Student: The target is a cytidylate kinase-like family protein: MTVITVSRQLGSHGGEISARAAEALGLRFVDREIIRQAAQEAGVPEVALQEMEYEGQRSLIERILNSMKAMPPIPPTPEASLREPAASIPLPFGGILSPAIPPFAATMDDYVRMVGMVIRDLAKSGDVLILGRGSQVLLRDFPRAFHLQVVAPFEQRVETIMEREGLGPREAITRVKASDRTRREFLRRYHRVEWLDPTLYHLVINTGKIPIPVAVELVVAAQGYDGPSNRTAR

The starting design is an 81-residue minibinder: SEAVENFLKFADDALDQVEEFEKTPLGIIGSVFAKQLKALLRAAKKYVEEHPTNQAVLEARRAIASFLNEARRNLDFILYV

The predicted pose of the binder on its target:
């Protein structure tokens, strides 16, 4: 029974390595859709409902942001309004944006907990590769689970995202930085670990130095390492 | 000004969109996100009505964009982590 978790930096090809390793090892590749299916089968259909709600909220956000961008540009004020200390201007909305209650906090905690239950159930069935979701921490104590991190240099990741998503350089830089911040904050908030701490993983692969086919072979070869008897000299 | 009128129409249209979202079959009435967004939109609208200047519109747009970008970031790491 094989259980692999994969964490990755955006643009490191971690998803490709995961899919190819899962295929080579005959593992079920667990993505968001598989988690939805497993949640329904496990009697927690709330996962699917909550994901539909989150997707709807995200769509609403995008529509409002887009309609705001579509408004005509506002002419620059002749006054040097940037000379006013912007940090000292009380927001008329201060109480509404109070940091005491961040958006989604209560529903996100429930969602993360339910997805964690589903991920643990999937791991018990065996022969799975799980991409993301903090699975490296959720399954930290799961017997013989193998935890992989896939990284690459920032500039290479930006280039990959430019090509993959059809973005200009500035947009791709913003996209990659936002992803890194989001994943770091997710692991810190919900799992109380540092995402890039190498001690969370059995293997860290840098695709800036290791070609993707070799990275796949390394993941496959690592499954020959079967555990305590091989680590008695450790 | 034109910027003020465009913003007030945008704010009304955005409030309508949030209210329609609340009526969806998922029916999370009283969602913290929807309540906070409506409150922000109403406060931003009132602020621009009381200060009908291009600067007030820019400040209101910045506050709305800041809230929505933070919310999108939180949803992204739930959905795509």
């Amino acid at each position: 029974m094989t259980v692999i978790t994969v964490s990755r930096q955006l643009g490191s090809h971690g998803g490709e390595i995961s899919a190819r390793a899962a295929e080579a090892l005959g593992l079920r590749f667990v993505d968001r859709e598989i988690i939805r299916q497993a949640a329904q089968e496990a009697g927690v259909p709330e996962v699917a409902l909550q994901e539909m709600e989150y997707e709807g909220q995200r769509s609403l956000i995008e529509r409002i942001l887009n309609s705001m961008k579509a408004m005509p540009p506002i002419p620059p004020t002749p006054e040097a309004s940037l000379r006013e200390p912007a940090a000292s201007i009380p927001l008329p909305f201060g109480g509404i944006l109070s940091p005491a209650i961040p958006p989604f906090a209560a529903t996100m905690d429930d969602y993360v907990r339910m997805v964690g239950m589903v991920i643990r159930d999937l791991a018990k069935s065996g022969d799975v590769l799980i991409l993301g979701r903090g699975s490296q921490v959720l399954l930290r104590d799961f017997p013989r689970a193998f935890h992989l991190q896939v990284v690459a240099p920032f500039e290479q990741r930006v280039e990959t995202i430019m090509e993959r998503e059809g973005l200009g350089p500035r947009e791709a830089i913003t996209r990659v930085k936002a992803s890194d911040r989001t994943r770091r904050e997710f692991l810190r908030r919900y799992h109380r670990v540092e995402w890039l701490d190498p001690t969370l993983y059995h293997l860290v692969i840098n695709t800036g130095k290791i070609p993707i086919p070799v990275a796949v072979e390394l993941v496959v070869a690592a499954q020959g390492y079967d555990g305590p008897s091989n680590r008695t000299a450790r | 000004s034109e910027a003020v009128e465009n913003f007030l129409k945008f704010a009304d249209d955005a409030l309508d969109q949030v209210e329609e979202f609340e009526k969806t079959p998922l029916g999370i009435i009283g969602s913290v996100f929807a309540k906070q967004l409506k409150a922000l939109l109403r406060a931003a609208k009132k602020y621009v009505e009381e200060h009908p200047t291009n600067q007030a519109v820019l400040e209101a747009r910045r506050a709305i964009a800041s809230f929505l970008n933070e919310a999108r970031r939180n949803l992204d790491f739930i959905l795509y982590v």

How does it sit?

Tutor: All structures and binding effects here are computed, not measured. The binder's three helices cover a hydrophobic surface that includes target Ile64, Met68, Phe93 and Phe104. Its C-terminal end lies among target Arg8, Arg32, Arg58 and Arg183.

Student: The first candidate changes binder Ile64 to Arg and Arg72 to Met, in helix 3. The isoleucine touches target Met68; the arginine lies against target Arg58 and pairs with Glu62.

Tutor: It is strongly disfavored by the calculation, and no reliable pose emerges. Burying a charge or losing the salt bridge could be responsible, but the mutations aren't separated.

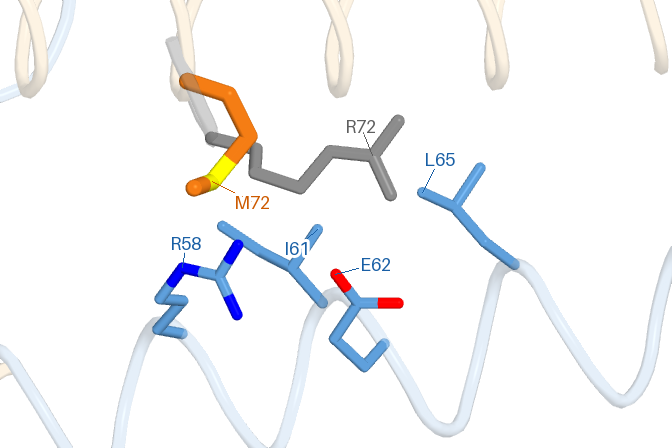
Arg72 to Met overlaid on the earlier pose, with the old side chain gray, the new orange, and target Arg58, Glu62 and Leu65 blue. In every panel, a dashed line is a polar contact in that particular model; the text goes by what most predictions agree on, which may be fewer bonds.

Student: What about Ile28 to Arg in helix 2, with Asn54 to Asp in helix 3? Ile28 has no steady partner, and Asn54 touches target Ile74.

Tutor: Predicted binding is about the same. Arg28 finds no partner either, and Asp54 keeps the Ile74 contact.

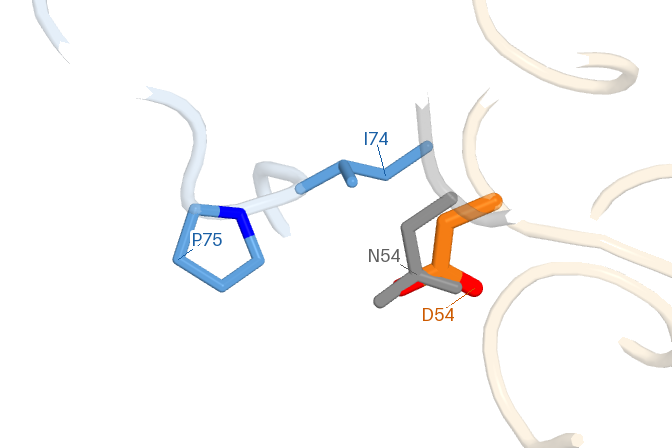
Asn54 to Asp, near target Ile74 and Pro75.

Student: And Ala65 to Tyr, where helix 3 grazes target Leu65 and Met68?

Tutor: The calculation is indifferent. Tyrosine rests against both, so extra contact here apparently adds little.

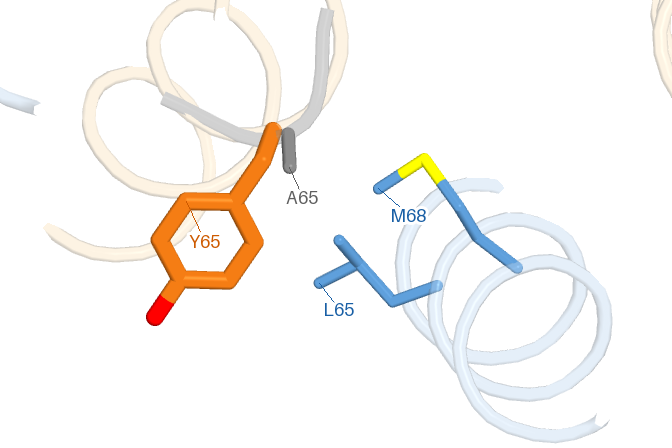
Ala65 to Tyr, with target Leu65 and Met68.

Student: Val81 to Pro? This terminal residue touches target Arg183 and Phe186, and its backbone hydrogen-bonds to Arg8.

Tutor: No real change is predicted. Proline keeps Arg8 and Phe186 and trades Arg183 for packing and a backbone bond with target Arg133, perhaps an even exchange.

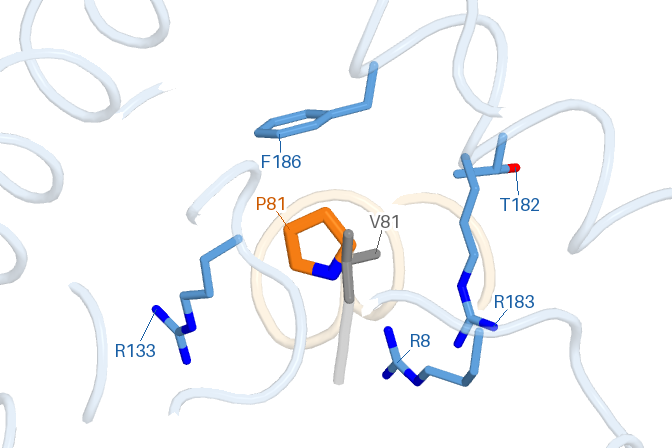
Val81 to Pro, among target Arg8, Arg133, Arg183 and Phe186.

Student: Ser31 to Ile with Tyr80 to Asp? Ser31, in helix 2, brushes target Gln57. Tyr80, ending helix 3, touches target Arg58 and bonds through its backbone to Arg183.

Tutor: Predicted binding holds level, so the start remains the running best. Asp80 adds a hydrogen bond to target Ser179 and a salt bridge to Arg183, while Ile31 has no lasting contact. The effects may offset each other.

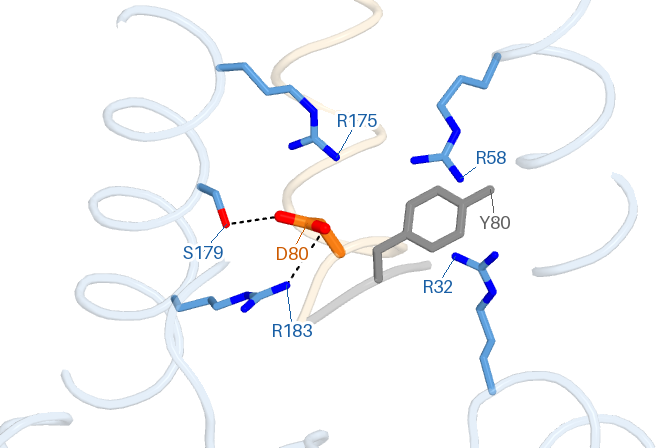
Tyr80 to Asp, near target Arg58, Ser179 and Arg183.

Student: Gln17 to Leu with Leu79 to Glu? Gln17, in helix 1, hydrogen-bonds to target Arg63. Leu79, in helix 3, touches target Tyr54, Glu55 and Arg58, with a backbone bond to Arg32.

Tutor: That is a large predicted gain, and it becomes the running best. Leu17 lies against Arg63, while Glu79 keeps Tyr54 and forms a salt bridge with Arg32. Binder Ile29 also settles against target Gln50, Thr107 and Tyr111. An acid plausibly suits this arginine-rich region, though neither mutation can be credited alone.

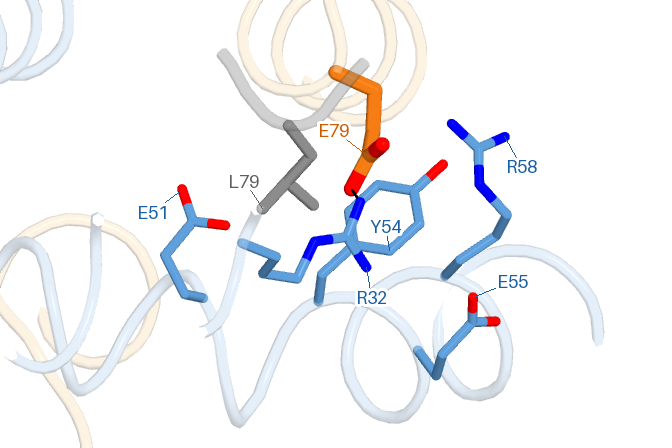
Leu79 to Glu, with target Arg32, Tyr54, Glu55 and Arg58.

Student: Leu40 to Ile, where helix 2 now meets target Phe93?

Tutor: It is predicted to weaken binding. Ile40 only skims target Ile96; branching nearer the backbone may keep it from reaching the ring.

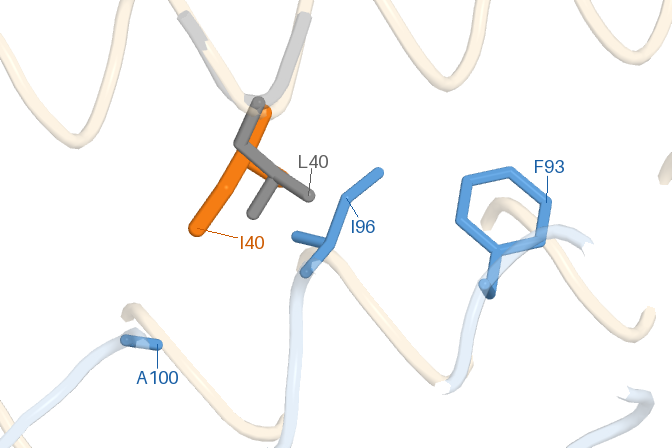
Leu40 to Ile, near target Phe93 and Ile96.

Student: Ala65 to Leu with Ala71 to Ser, in helix 3? Ala65 still grazes target Leu65 and Met68, and Ala71 touches target Phe104.

Tutor: This candidate is predicted to bind worse. Leu65 gains no firmer contact, and Ser71 loses Phe104, merely brushing target Ile61. A hydroxyl may suit that nonpolar spot poorly, but either mutation could be responsible.

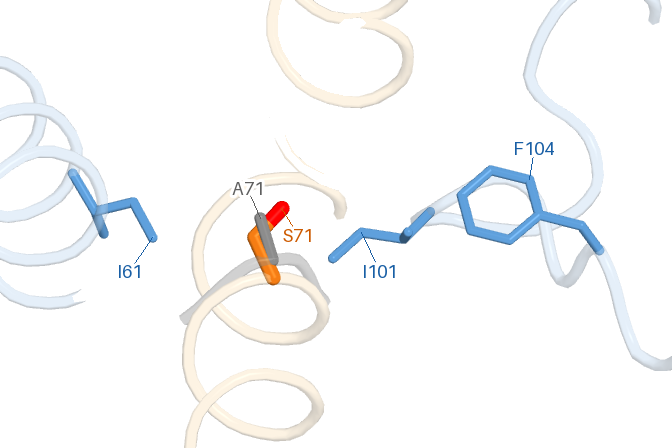
Ala71 to Ser, near target Ile61 and Phe104.

Student: Asp76 to Glu with Glu79 to Asp? These helix 3 acids pair with target Arg58 and Arg32, respectively.

Tutor: The swap is predicted to destabilize the complex. Asp79 keeps its salt bridge, but Glu76 loses Arg58 and touches target Thr182 instead. Charge is unchanged, so side-chain length probably matters at one or both positions.

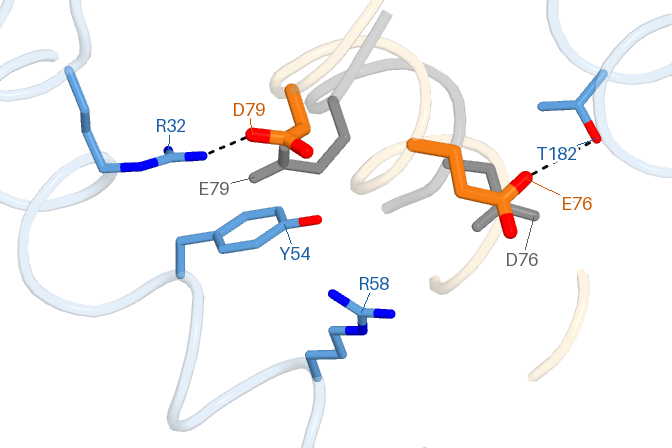
Asp76 to Glu and Glu79 to Asp, with target Arg32, Tyr54, Arg58 and Thr182.

Student: Ile29 to Ser? In helix 2, it sits against target Gln50, Thr107, Met108 and Tyr111.

Tutor: The predicted loss is large. Serine makes only a hydrogen bond to Gln50, which seems a poor substitute for nonpolar bulk.

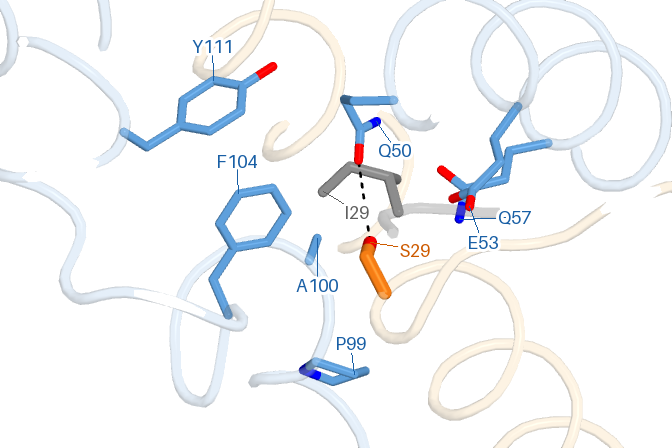
Ile29 to Ser, near target Gln50, Phe104 and Tyr111.

Student: Phe7 to Ile, where helix 1 just reaches target Met71?

Tutor: The prediction hardly moves. Isoleucine makes the same faint contact, suggesting a peripheral position.

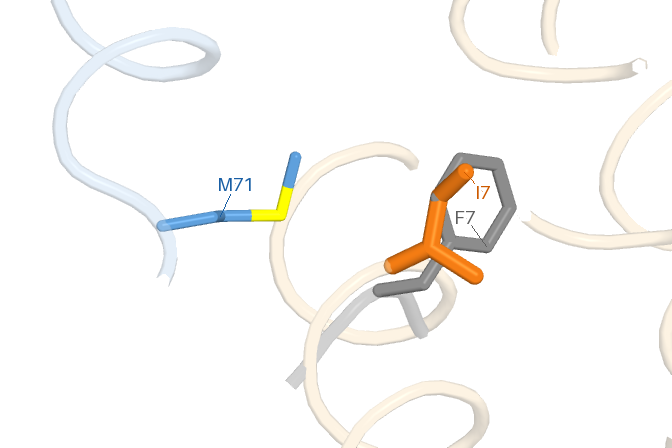
Phe7 to Ile, beside target Met71.

Student: Ala43 to Arg, in helix 2 against target Phe93 and Ile96?

Tutor: The calculation disfavors it. Arg43 keeps only Phe93, and binder Ile29 loses much of its packing. A long, charged side chain may nudge the helix out of place.

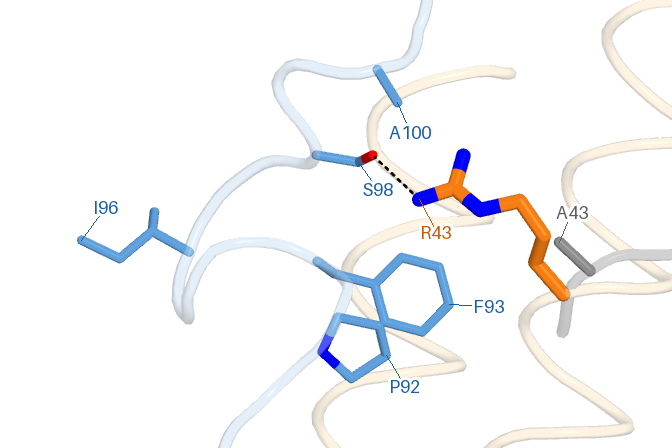
Ala43 to Arg, near target Pro92, Phe93 and Ile96.

Student: Tyr80 to Asp alone? In the running best, the tyrosine has only a glancing contact with target Arg183.

Tutor: It is predicted to strengthen binding and is carried into the running best. Asp80 hydrogen-bonds to target Ser179 and makes a salt bridge and backbone bond with Arg183, so charge pairing likely helps. Earlier, Ser31 to Ile or the different background may have masked the benefit.

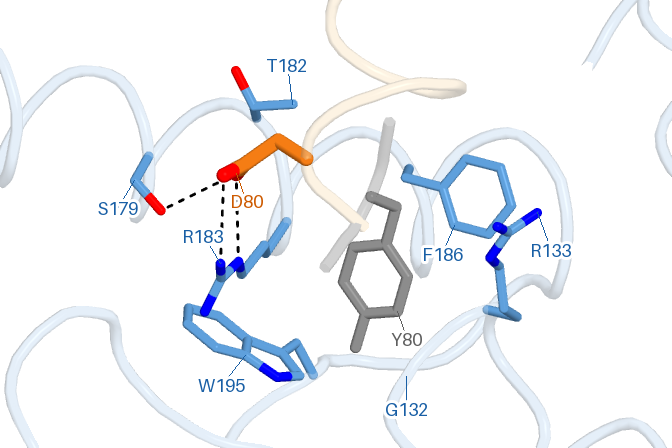
Tyr80 to Asp, with target Arg133, Ser179 and Arg183.

Student: Ile28 to Lys? Ile28 now nestles against target Glu46, Tyr111 and Met114, sharing a backbone hydrogen bond with Glu46.

Tutor: That candidate is predicted to bind far worse. The pose shifts, Lys28 has no stable partner, and neighboring Ile29 loses target Thr107 and Met108. The patch probably prefers a nonpolar side chain.

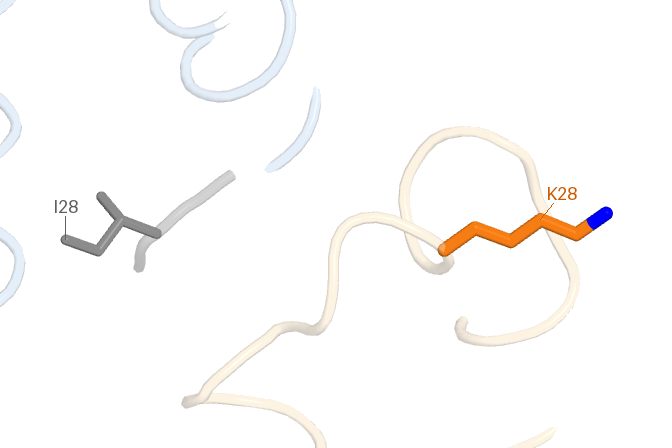
Ile28 to Lys, with the old binder overlaid on the new pose and no target residue near enough to draw.

Student: And Ile28 to Ser, from those same contacts?

Tutor: It is strongly disfavored too, with a shifted pose and Ser28 disengaged. That points to the missing isoleucine more than to charge. Arginine was presumably tolerated earlier because position 28 had no contacts to lose.

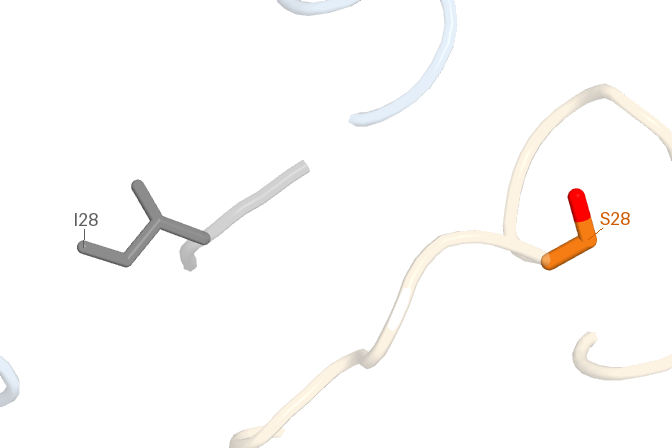
Ile28 to Ser, with the old binder overlaid on the new pose and no target residue within drawing range.

Student: Phe77 to Val? This helix 3 ring lies among target Met108, Thr182, Glu185, Phe186, Arg189 and Tyr190.

Tutor: It is predicted to weaken binding greatly. Valine reaches only Thr182 and Phe186, probably leaving the pocket underfilled.

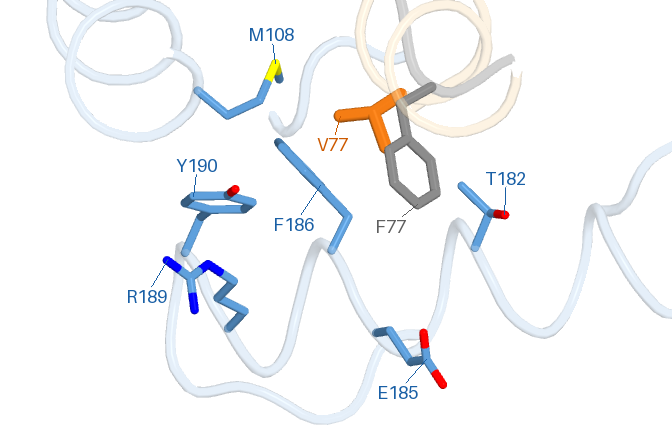
Phe77 to Val, among target Met108, Thr182, Phe186, Arg189 and Tyr190.

Student: Val32 to Tyr, where helix 2 touches target Phe104 and Thr107?

Tutor: The calculation finds little difference, and the running best stays. Tyrosine meets the same partners, so there appears to be room for bulk but no reward.

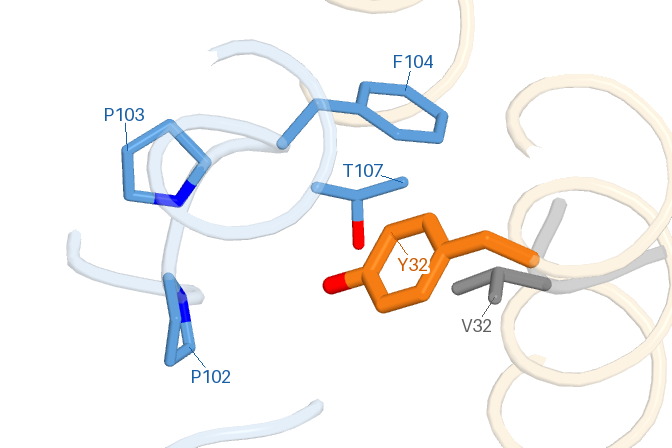
Val32 to Tyr, beside target Phe104 and Thr107.

Student: Which design is best overall?

Tutor: The one carrying Gln17 to Leu, Leu79 to Glu and Tyr80 to Asp. It has a confidently modelled interface and is predicted to bind far better than the start: SEAVENFLKFADDALDLVEEFEKTPLGIIGSVFAKQLKALLRAAKKYVEEHPTNQAVLEARRAIASFLNEARRNLDFIEDV

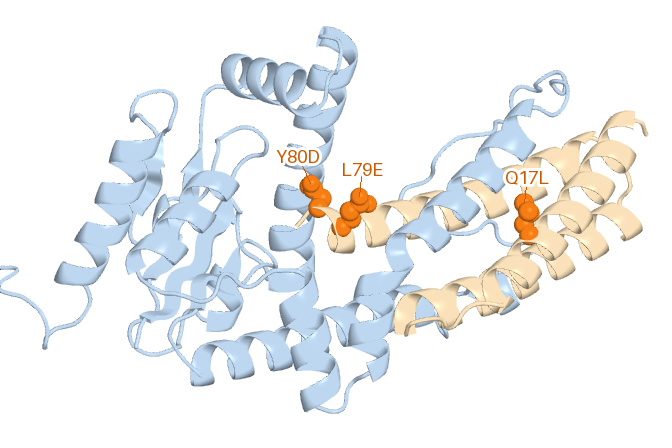
The final complex, with the target pale blue, the binder pale orange and the mutated side chains as orange spheres.

Student: What does this target want from a binder?

Tutor: The predictions favor an acidic end to helix 3, facing the target's arginines. Binder Asp80 pairs with target Arg183, and binder Asp76 with target Arg58. Binder Glu79, favored together with Leu17, also pairs with Arg58 in the final model, while its backbone bonds to target Arg32.

They also favor hydrophobic anchors on the binder: isoleucines at 28 and 29 against target Tyr111, a large ring at 77 beside target Phe186, and Leu40 and a small Ala43 against target Phe93. Binder positions 7, 32 and 81 tolerate the replacements tried.

The calculation argues against polar residues at 28 or 29 once they are seated, shrinking Phe77, isoleucine at 40 and arginine at 43. On the weaker evidence of paired mutations, it favors keeping binder Ile64, Ala71 and Arg72, and the lengths of the acids at 76 and 79.